The starting design was a 66-residue helical minibinder against the bacterial cell division protein DedD.

Target sequence: MSTQEKWLNQGSIKDHGHLKPNEISQDQYFMDICRVVGEKGSCNRGRSGCVIVKEGQVIATGFVDAPAGSENCDMIGHQMRTIIKDTGEATQHCMRNCCAELNAIANASRQGVSLEGATLYTKMTPCYVRHCVHLIVSSGIKRVVCEKRFHDAELSEEIFQKAGVEISYLEEGIQEY

Starting design: MSIEEFIDKFEDILRKAGLSKKTAKQILKEAKEEVDDDYDDEDDDEAMLRLLQIVMPLVNRRRRRQ

Structure prediction before any mutation:
């Protein structure tokens, strides 16, 4: 008998409802898991995770890390690159590690798991520069929940809006690097 | 992070979601045993995902009753 069968068959613990509003919300529950997953991240500039949920079930996770076979930021340091925005502003980005969102989507693909209609949980607004927002949209994800809004979120938010992807933020304020 | 460290942190999350300490520990112990039977010498990342998949539906259905 599987663990789920055992606990679902016990009358004393059977429960068909969702978490109550006066307890931790379902979005906060999955965000807490996202934070724990993020502790595995291999970059001291921001250890972040990503959790993808469909129908109340975690179907994929990911965290900031270099691809298999490559050394990560914790091992050999950051690989900084300067990106010039349309406004002429210069911004700095580490190009060594892959974003948690992209790793979670790649992990789902490797396991043959469809992301159509899913909700993605992440620390801050998925970035435009590394194309996280583009891949999220293209994967069929319909809702994104972030802990905090990234200071440079406008282009990502515009892309989500045009695609009919909902984005929401659990906390006020701006996430900075 | 080892799977054991993950289980400790996951227990805290389950308690915030309304499970008693005793119930949270027992569910995680049994889920871990199931994962260990399936994933000898496995990557902890796959074991963690499997653990989440076993336990999360039980949390969504834990309320009420008795």
């Amino acid at each position: 008998m599987s663990t789920q069968e055992k606990w679902l068959n016990q009358g004393s613990i059977k429960d068909h409802g969702h978490l109550k509003p006066n307890e931790i919300s379902q979005d906060q529950y999955f965000m807490d898991i996202c934070r724990v997953v993020g502790e595995k991240g291999s970059c001291n500039r921001g250890r972040s995770g990503c959790v993808i949920v469909k129908e109340g079930q975690v179907i994929a996770t990911g965290f900031v890390d270099a691809p298999a076979g490559s050394e990560n930021c914790d091992m050999i340091g950051h690989q900084m690159r300067t990106i010039i925005k349309d406004t002429g502003e210069a911004t700095q980005h580490c190009m060594r590690n892959c974003c948690a969102e992209l790793n979670a989507i790649a992990n789902a693909s490797r396991q043959g798991v469809s992301l159509e209609g899913a909700t993605l949980y992440t620390k801050m607004t998925p970035c435009y520069v590394r194309h996280c927002v583009h891949l999220i949209v293209s994967s069929g994800i319909k809702r994104v929940v972030c802990e905090k809004r990234f200071h440079d979120a406008e282009l990502s938010e515009e892309i989500f809006q045009k695609a009919g992807v909902e984005i929401s933020y659990l906390e006020e304020g701006i996430q900075e690097y | 992070m080892s799977i054991e460290e993950f289980i400790d942190k996951f227990e805290d999350i389950l308690r915030k979601a309304g499970l008693s300490k005793k119930t949270a520990k027992q569910i995680l112990k049994e889920a871990k045993e199931e994962v260990d039977d399936d994933y000898d010498d496995e990557d902890d990342d796959e074991a963690m995902l499997r653990l989440l998949q076993i336990v999360m539906p039980l949390v969504n259905r834990r309320r009420r009753r008795q």

The binder sat on the target through its first and third helices. From the first, F6, F10 and I13 covered target helix residues Y29, I33 and V36, while K9 and K16 formed salt bridges with target E39 and D32. From the third, D45 paired with target K40, L52 lay between target I33 and V58, and Q53 hydrogen-bonded to the strand carrying target Q57 and V58. All structures and outcomes here were computed, and none was measured.

## Step 1: M1 and F10

M1->L/F10->I was predicted to be neutral for binding. In a shifted pose, L1 retained target K40 but lost V36 and E39, and I10 only grazed target I33. The thinner contacts carried no evident cost, and the starting design remained the running best.

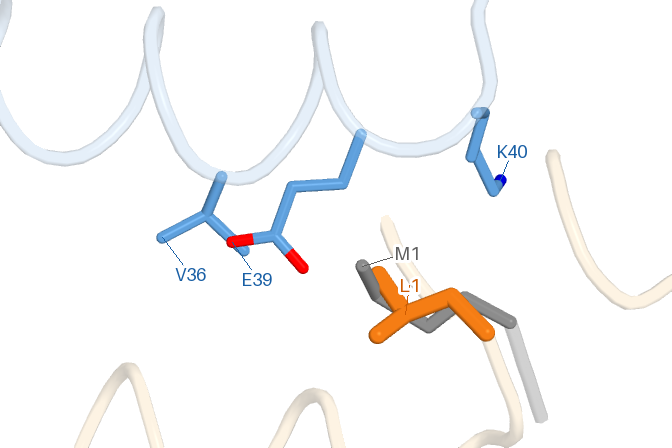
M1->L near target V36, E39 and K40, with the old side chain gray, the new one orange and target residues blue. These views use one predicted model apiece and draw its polar contacts as dashes; the text follows the consensus of the predictions, so the two can differ.

## Step 2: K9 and D45

The K9->R/D45->I variant was predicted to bind far less strongly than the running best. R9 preserved the salt bridge to target E39, but uncharged I45 could only rest against target K40 and F63. Binder Q53 also lost its hydrogen bonds to the strand. These polar losses probably contributed.

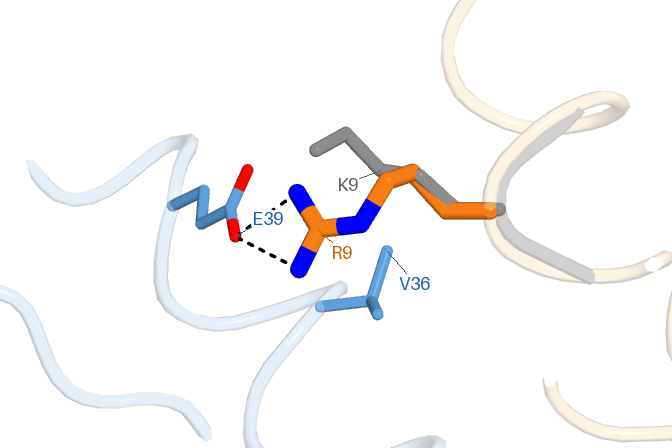
K9->R beside target V36 and E39.

## Step 3: A17 and E30

Modelled binding after A17->P/E30->D was worse than that of the running best. The binder moved, with position 17 trading target I24 for Y29, and D30 gaining a salt bridge to target K6 and hydrogen bonds to T3 and W7. These gains did not explain the decline, though proline may have strained the first helix.

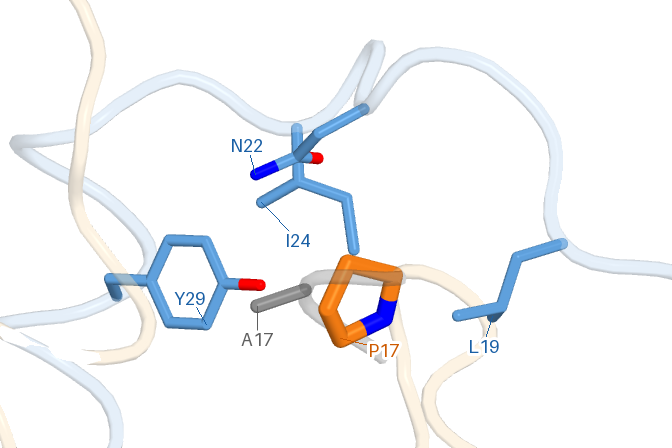
A17->P among target L19, N22, I24 and Y29.

## Step 4: K9 and L52

With K9->F/L52->V, contact with the target was expected to weaken sharply. The variant could not be placed reliably. Phenylalanine cannot form a salt bridge with target E39, and the shorter valine may not span target I33 and V58; either could have been responsible.

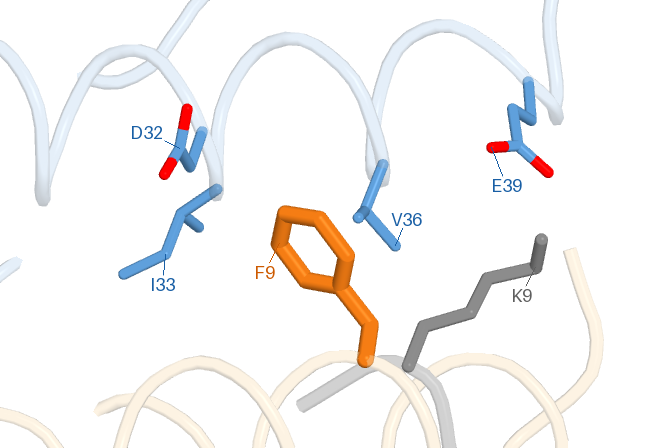
K9->F overlaid on the earlier pose, with target D32, I33, V36 and E39.

## Step 5: D45 and I54

D45->F/I54->P was predicted to be strongly unfavorable. As in step 2, a hydrophobic residue at 45 touched target K40 without pairing with its charge. The pose changed, and binder M1 and M48 left that lysine while L52 left target I33. Position 54 made no lasting contact before or after, but proline could have kinked the third helix.

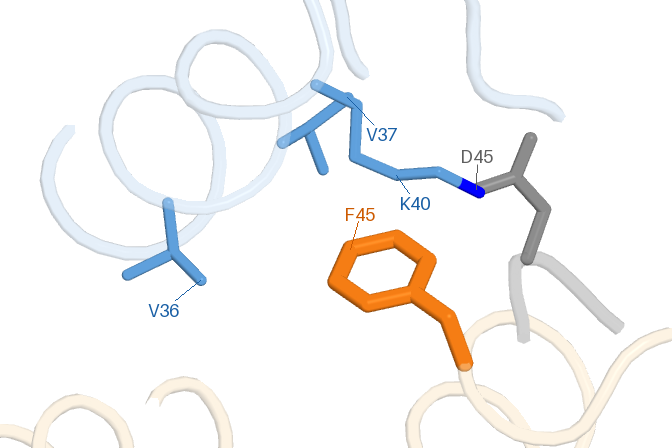
D45->F near target V36, V37 and K40, with the old binder overlaid on the new pose.

## Step 6: A17 and M56

In the model, the A17->N/M56->P variant seemed to bind more strongly than the running best, and it took over that role. N17 stayed against target I24, whereas position 56 moved from target Y29 and F30 to Q4 and L8, and binder V59 reached target Q26. The new pose may have suited the target's N-terminal loop, although neither mutation could be credited alone.

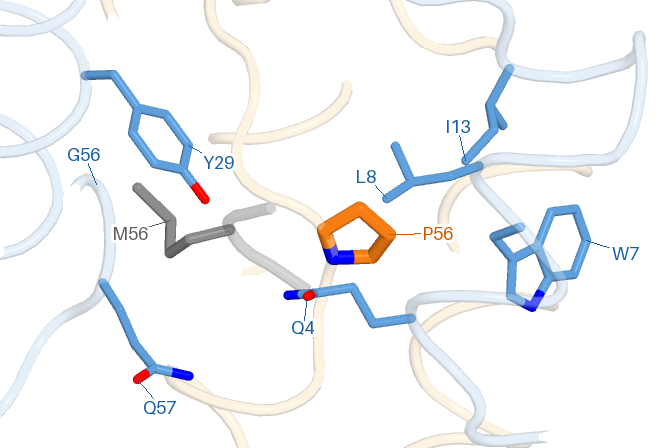
M56->P with target Q4, W7, L8, I13, Y29, G56 and Q57.

## Step 7: I13 and R63

Predicted binding after I13->V/R63->L was better than that of the running best, and both mutations were carried forward. V13 kept isoleucine's contacts with target Y29, D32 and I33, while L63 brushed target Q4 and W7. As the pose shifted, binder T23, Q26 and I27 released target W7, F10 settled on target I33, and N17 gained a hydrogen bond to target D32. The smaller valine perhaps let the first helix seat more closely.

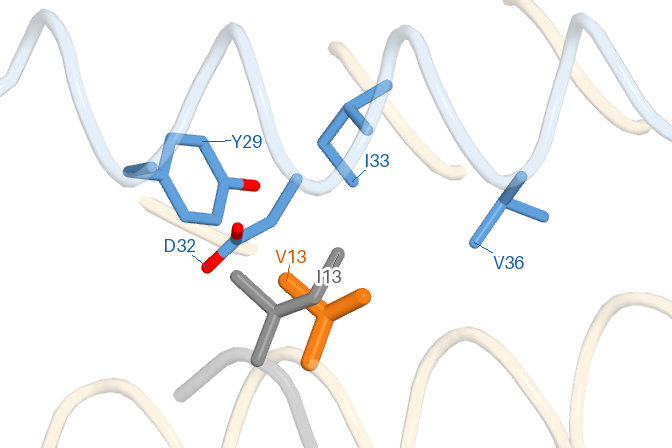
I13->V against target Y29, D32, I33 and V36.

## Step 8: V13 and R64

When V13->G/R64->V was applied, the computed interaction weakened greatly, and no dependable pose emerged. R64 had made no stable target contact, so glycine was the likelier cause: it removes the side chain covering target Y29 and I33 and tends to destabilize helices.

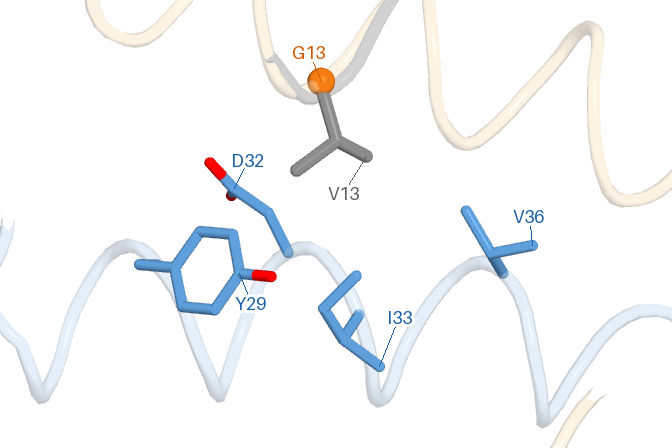
V13->G superimposed on the earlier pose, with target Y29, D32, I33 and V36.

## Step 9: F10 and L52

F10->L/L52->F was strongly unfavorable for predicted binding. The binder's placement became uncertain. Both original residues had touched target I33, and exchanging their shapes preserved only their hydrophobic character. Since isoleucine had been tolerated at 10 in the starting design, crowding by F52 was a plausible cause.

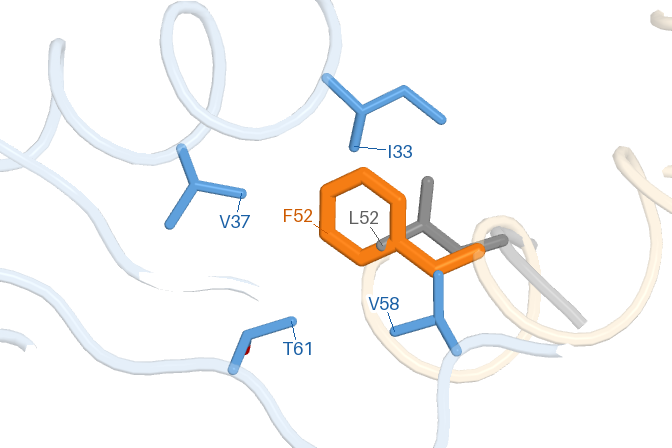
L52->F near target I33, V37, V58 and T61.

## Step 10: L49 and Q53

The L49->V/Q53->E variant appeared, by prediction, to bind far less strongly than the running best. V49 lost target V58 and barely reached T61. E53 lost the hydrogen bond to the target V58 backbone, possibly because glutamate lacks glutamine's amide donor. Both mutations thus loosened contact with the strand.

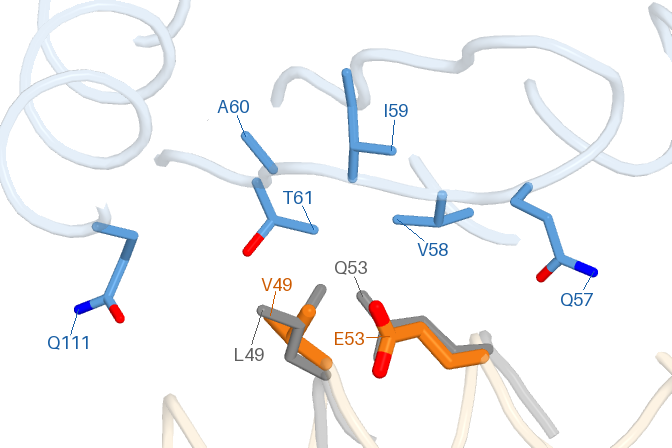
L49->V/Q53->E beside target Q57, V58, I59, A60, T61 and Q111.

## Step 11: F10 and V13

Computed binding after F10->E/V13->A was much worse than that of the running best. No trustworthy arrangement was found. Both positions had covered target Y29 and I33, a hydrophobic patch probably ill served by a charged glutamate and a short alanine.

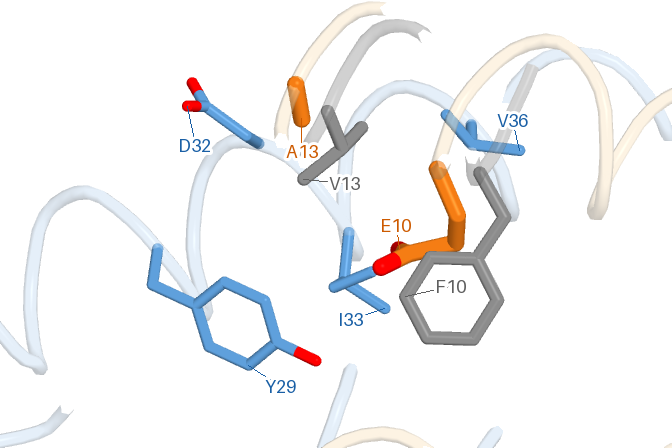
F10->E/V13->A laid over the earlier pose, with target Y29, D32, I33 and V36.

## Step 12: N17 and L52

With N17->L/L52->M, contact with the target was expected to weaken markedly. L17 still lay against target W7, I24 and Y29, but lost asparagine's hydrogen bonds with W7 and D32. M52 retained target I33 and V58 and added T61. The polar losses offered the clearer explanation, though methionine may also have fitted poorly.

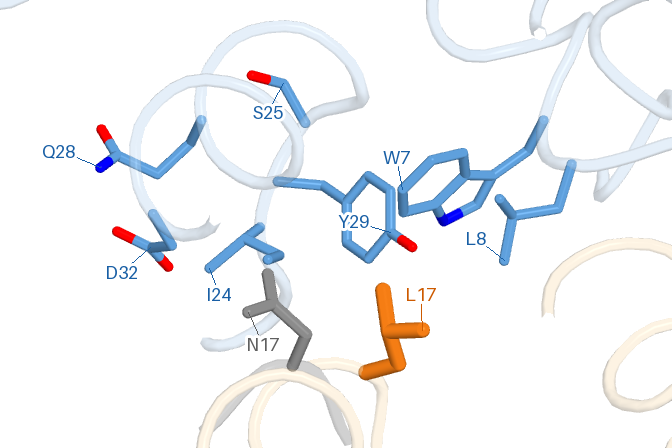
N17->L among target W7, L8, I24, S25, Q28, Y29 and D32.

## Step 13: K16 and N60

K16->H/N60->L was predicted to be highly unfavorable. H16 lost the salt bridge to target D32 and found no lasting partner. L60 packed against target Q4, W7 and L8, more fully than asparagine had, while binder P56 left target L8. The added packing apparently did not offset the losses.

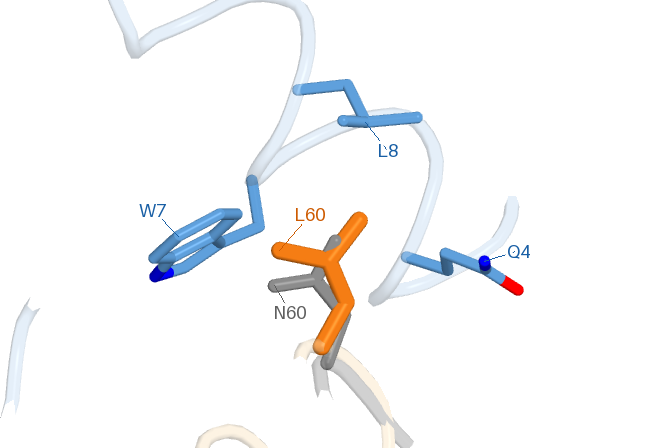
N60->L near target Q4, W7 and L8, with the old binder superimposed on the new pose.

## Step 14: K16 and V59

The modelled K16->E/V59->L variant seemed to bind less strongly than the running best. Lysine had sat near the like-charged target R35, but glutamate replaced the salt bridge to target D32 with a probable repulsion. L59 also lost target W7, and binder P56 again left target L8.

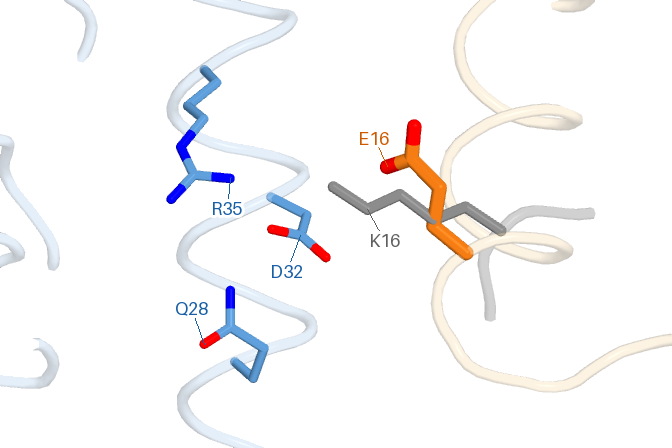
K16->E beside target Q28, D32 and R35.

## Step 15: L14 and R64

Predicted binding after L14->N/R64->D was on par with that of the running best, which was retained. Position 14 exchanged packing on target W7 for a hydrogen bond to Y29, and position 64 stayed clear of the interface. In the altered pose, binder P56 and V59 gained target Y29, perhaps balancing lost contacts with target L8, I33 and the V58 backbone.

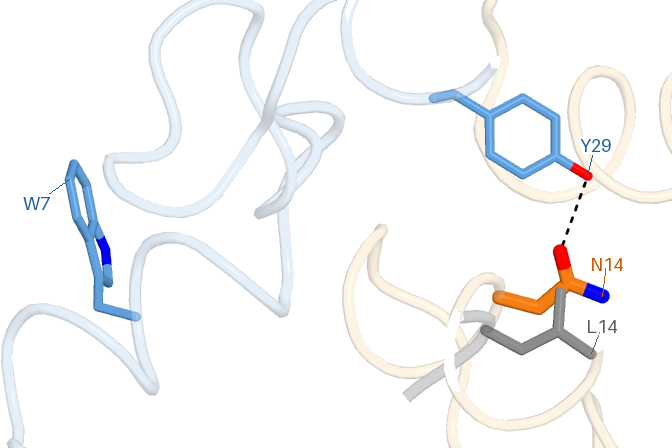
L14->N with target W7 and Y29.

## Step 16: K16 and P56

When K16->Y/P56->N was applied, modelled contact with the target weakened substantially. The binder shifted, and Y16 met target I13 in place of D32. N56 left target W7 and L8 to hydrogen-bond with Y29, while binder V13 lost target I33. As with histidine and glutamate at 16, the missing salt bridge probably contributed.

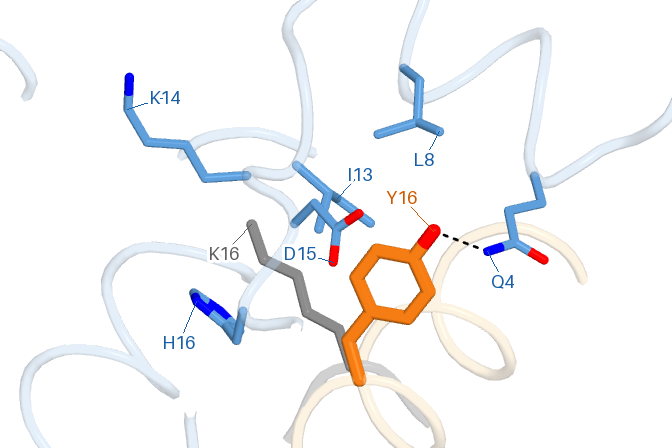
K16->Y with target Q4, L8, I13, K14, D15 and H16, the old binder laid over the new pose.

## What the target asks of a binder

The best design overall came from step 7 and carried I13->V/A17->N/M56->P/R63->L. It was predicted to bind far better than the starting design, with a confidently modelled interface.

Final design: MSIEEFIDKFEDVLRKNGLSKKTAKQILKEAKEEVDDDYDDEDDDEAMLRLLQIVPPLVNRRLRRQ

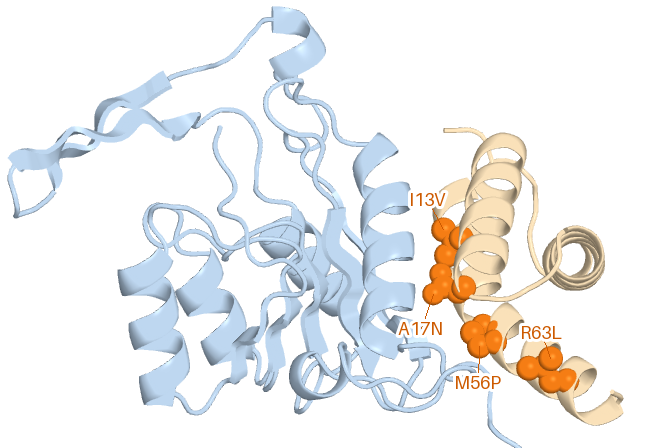
The final complex, with the target pale blue, the binder pale orange and the side chains that differ from the start as orange spheres.

Because mutations came in pairs, the preferences of single positions remained inferences. The predictions favored a hydrophobic center over target Y29, I33 and V58, formed by binder F10, V13 and L52. Position 13 suited a branched side chain larger than alanine, and no variant replacing leucine at 52 held up. Binder L49 extended this surface along the strand, while P56 and V59 met the target's N-terminal loop at W7.

Around that center, the predictions favored matched polar groups: binder K9 and K16 opposite target E39 and D32, binder D45 opposite target K40, and amides at 17 and 53 for hydrogen bonds to target W7, D32 and V58. They argued against trading these groups for hydrophobic ones, placing an acid at 10, 16 or 53, or stripping the side chain from 13. Proline depended on context, accompanying a gain at 56 but losses at 17 and 54.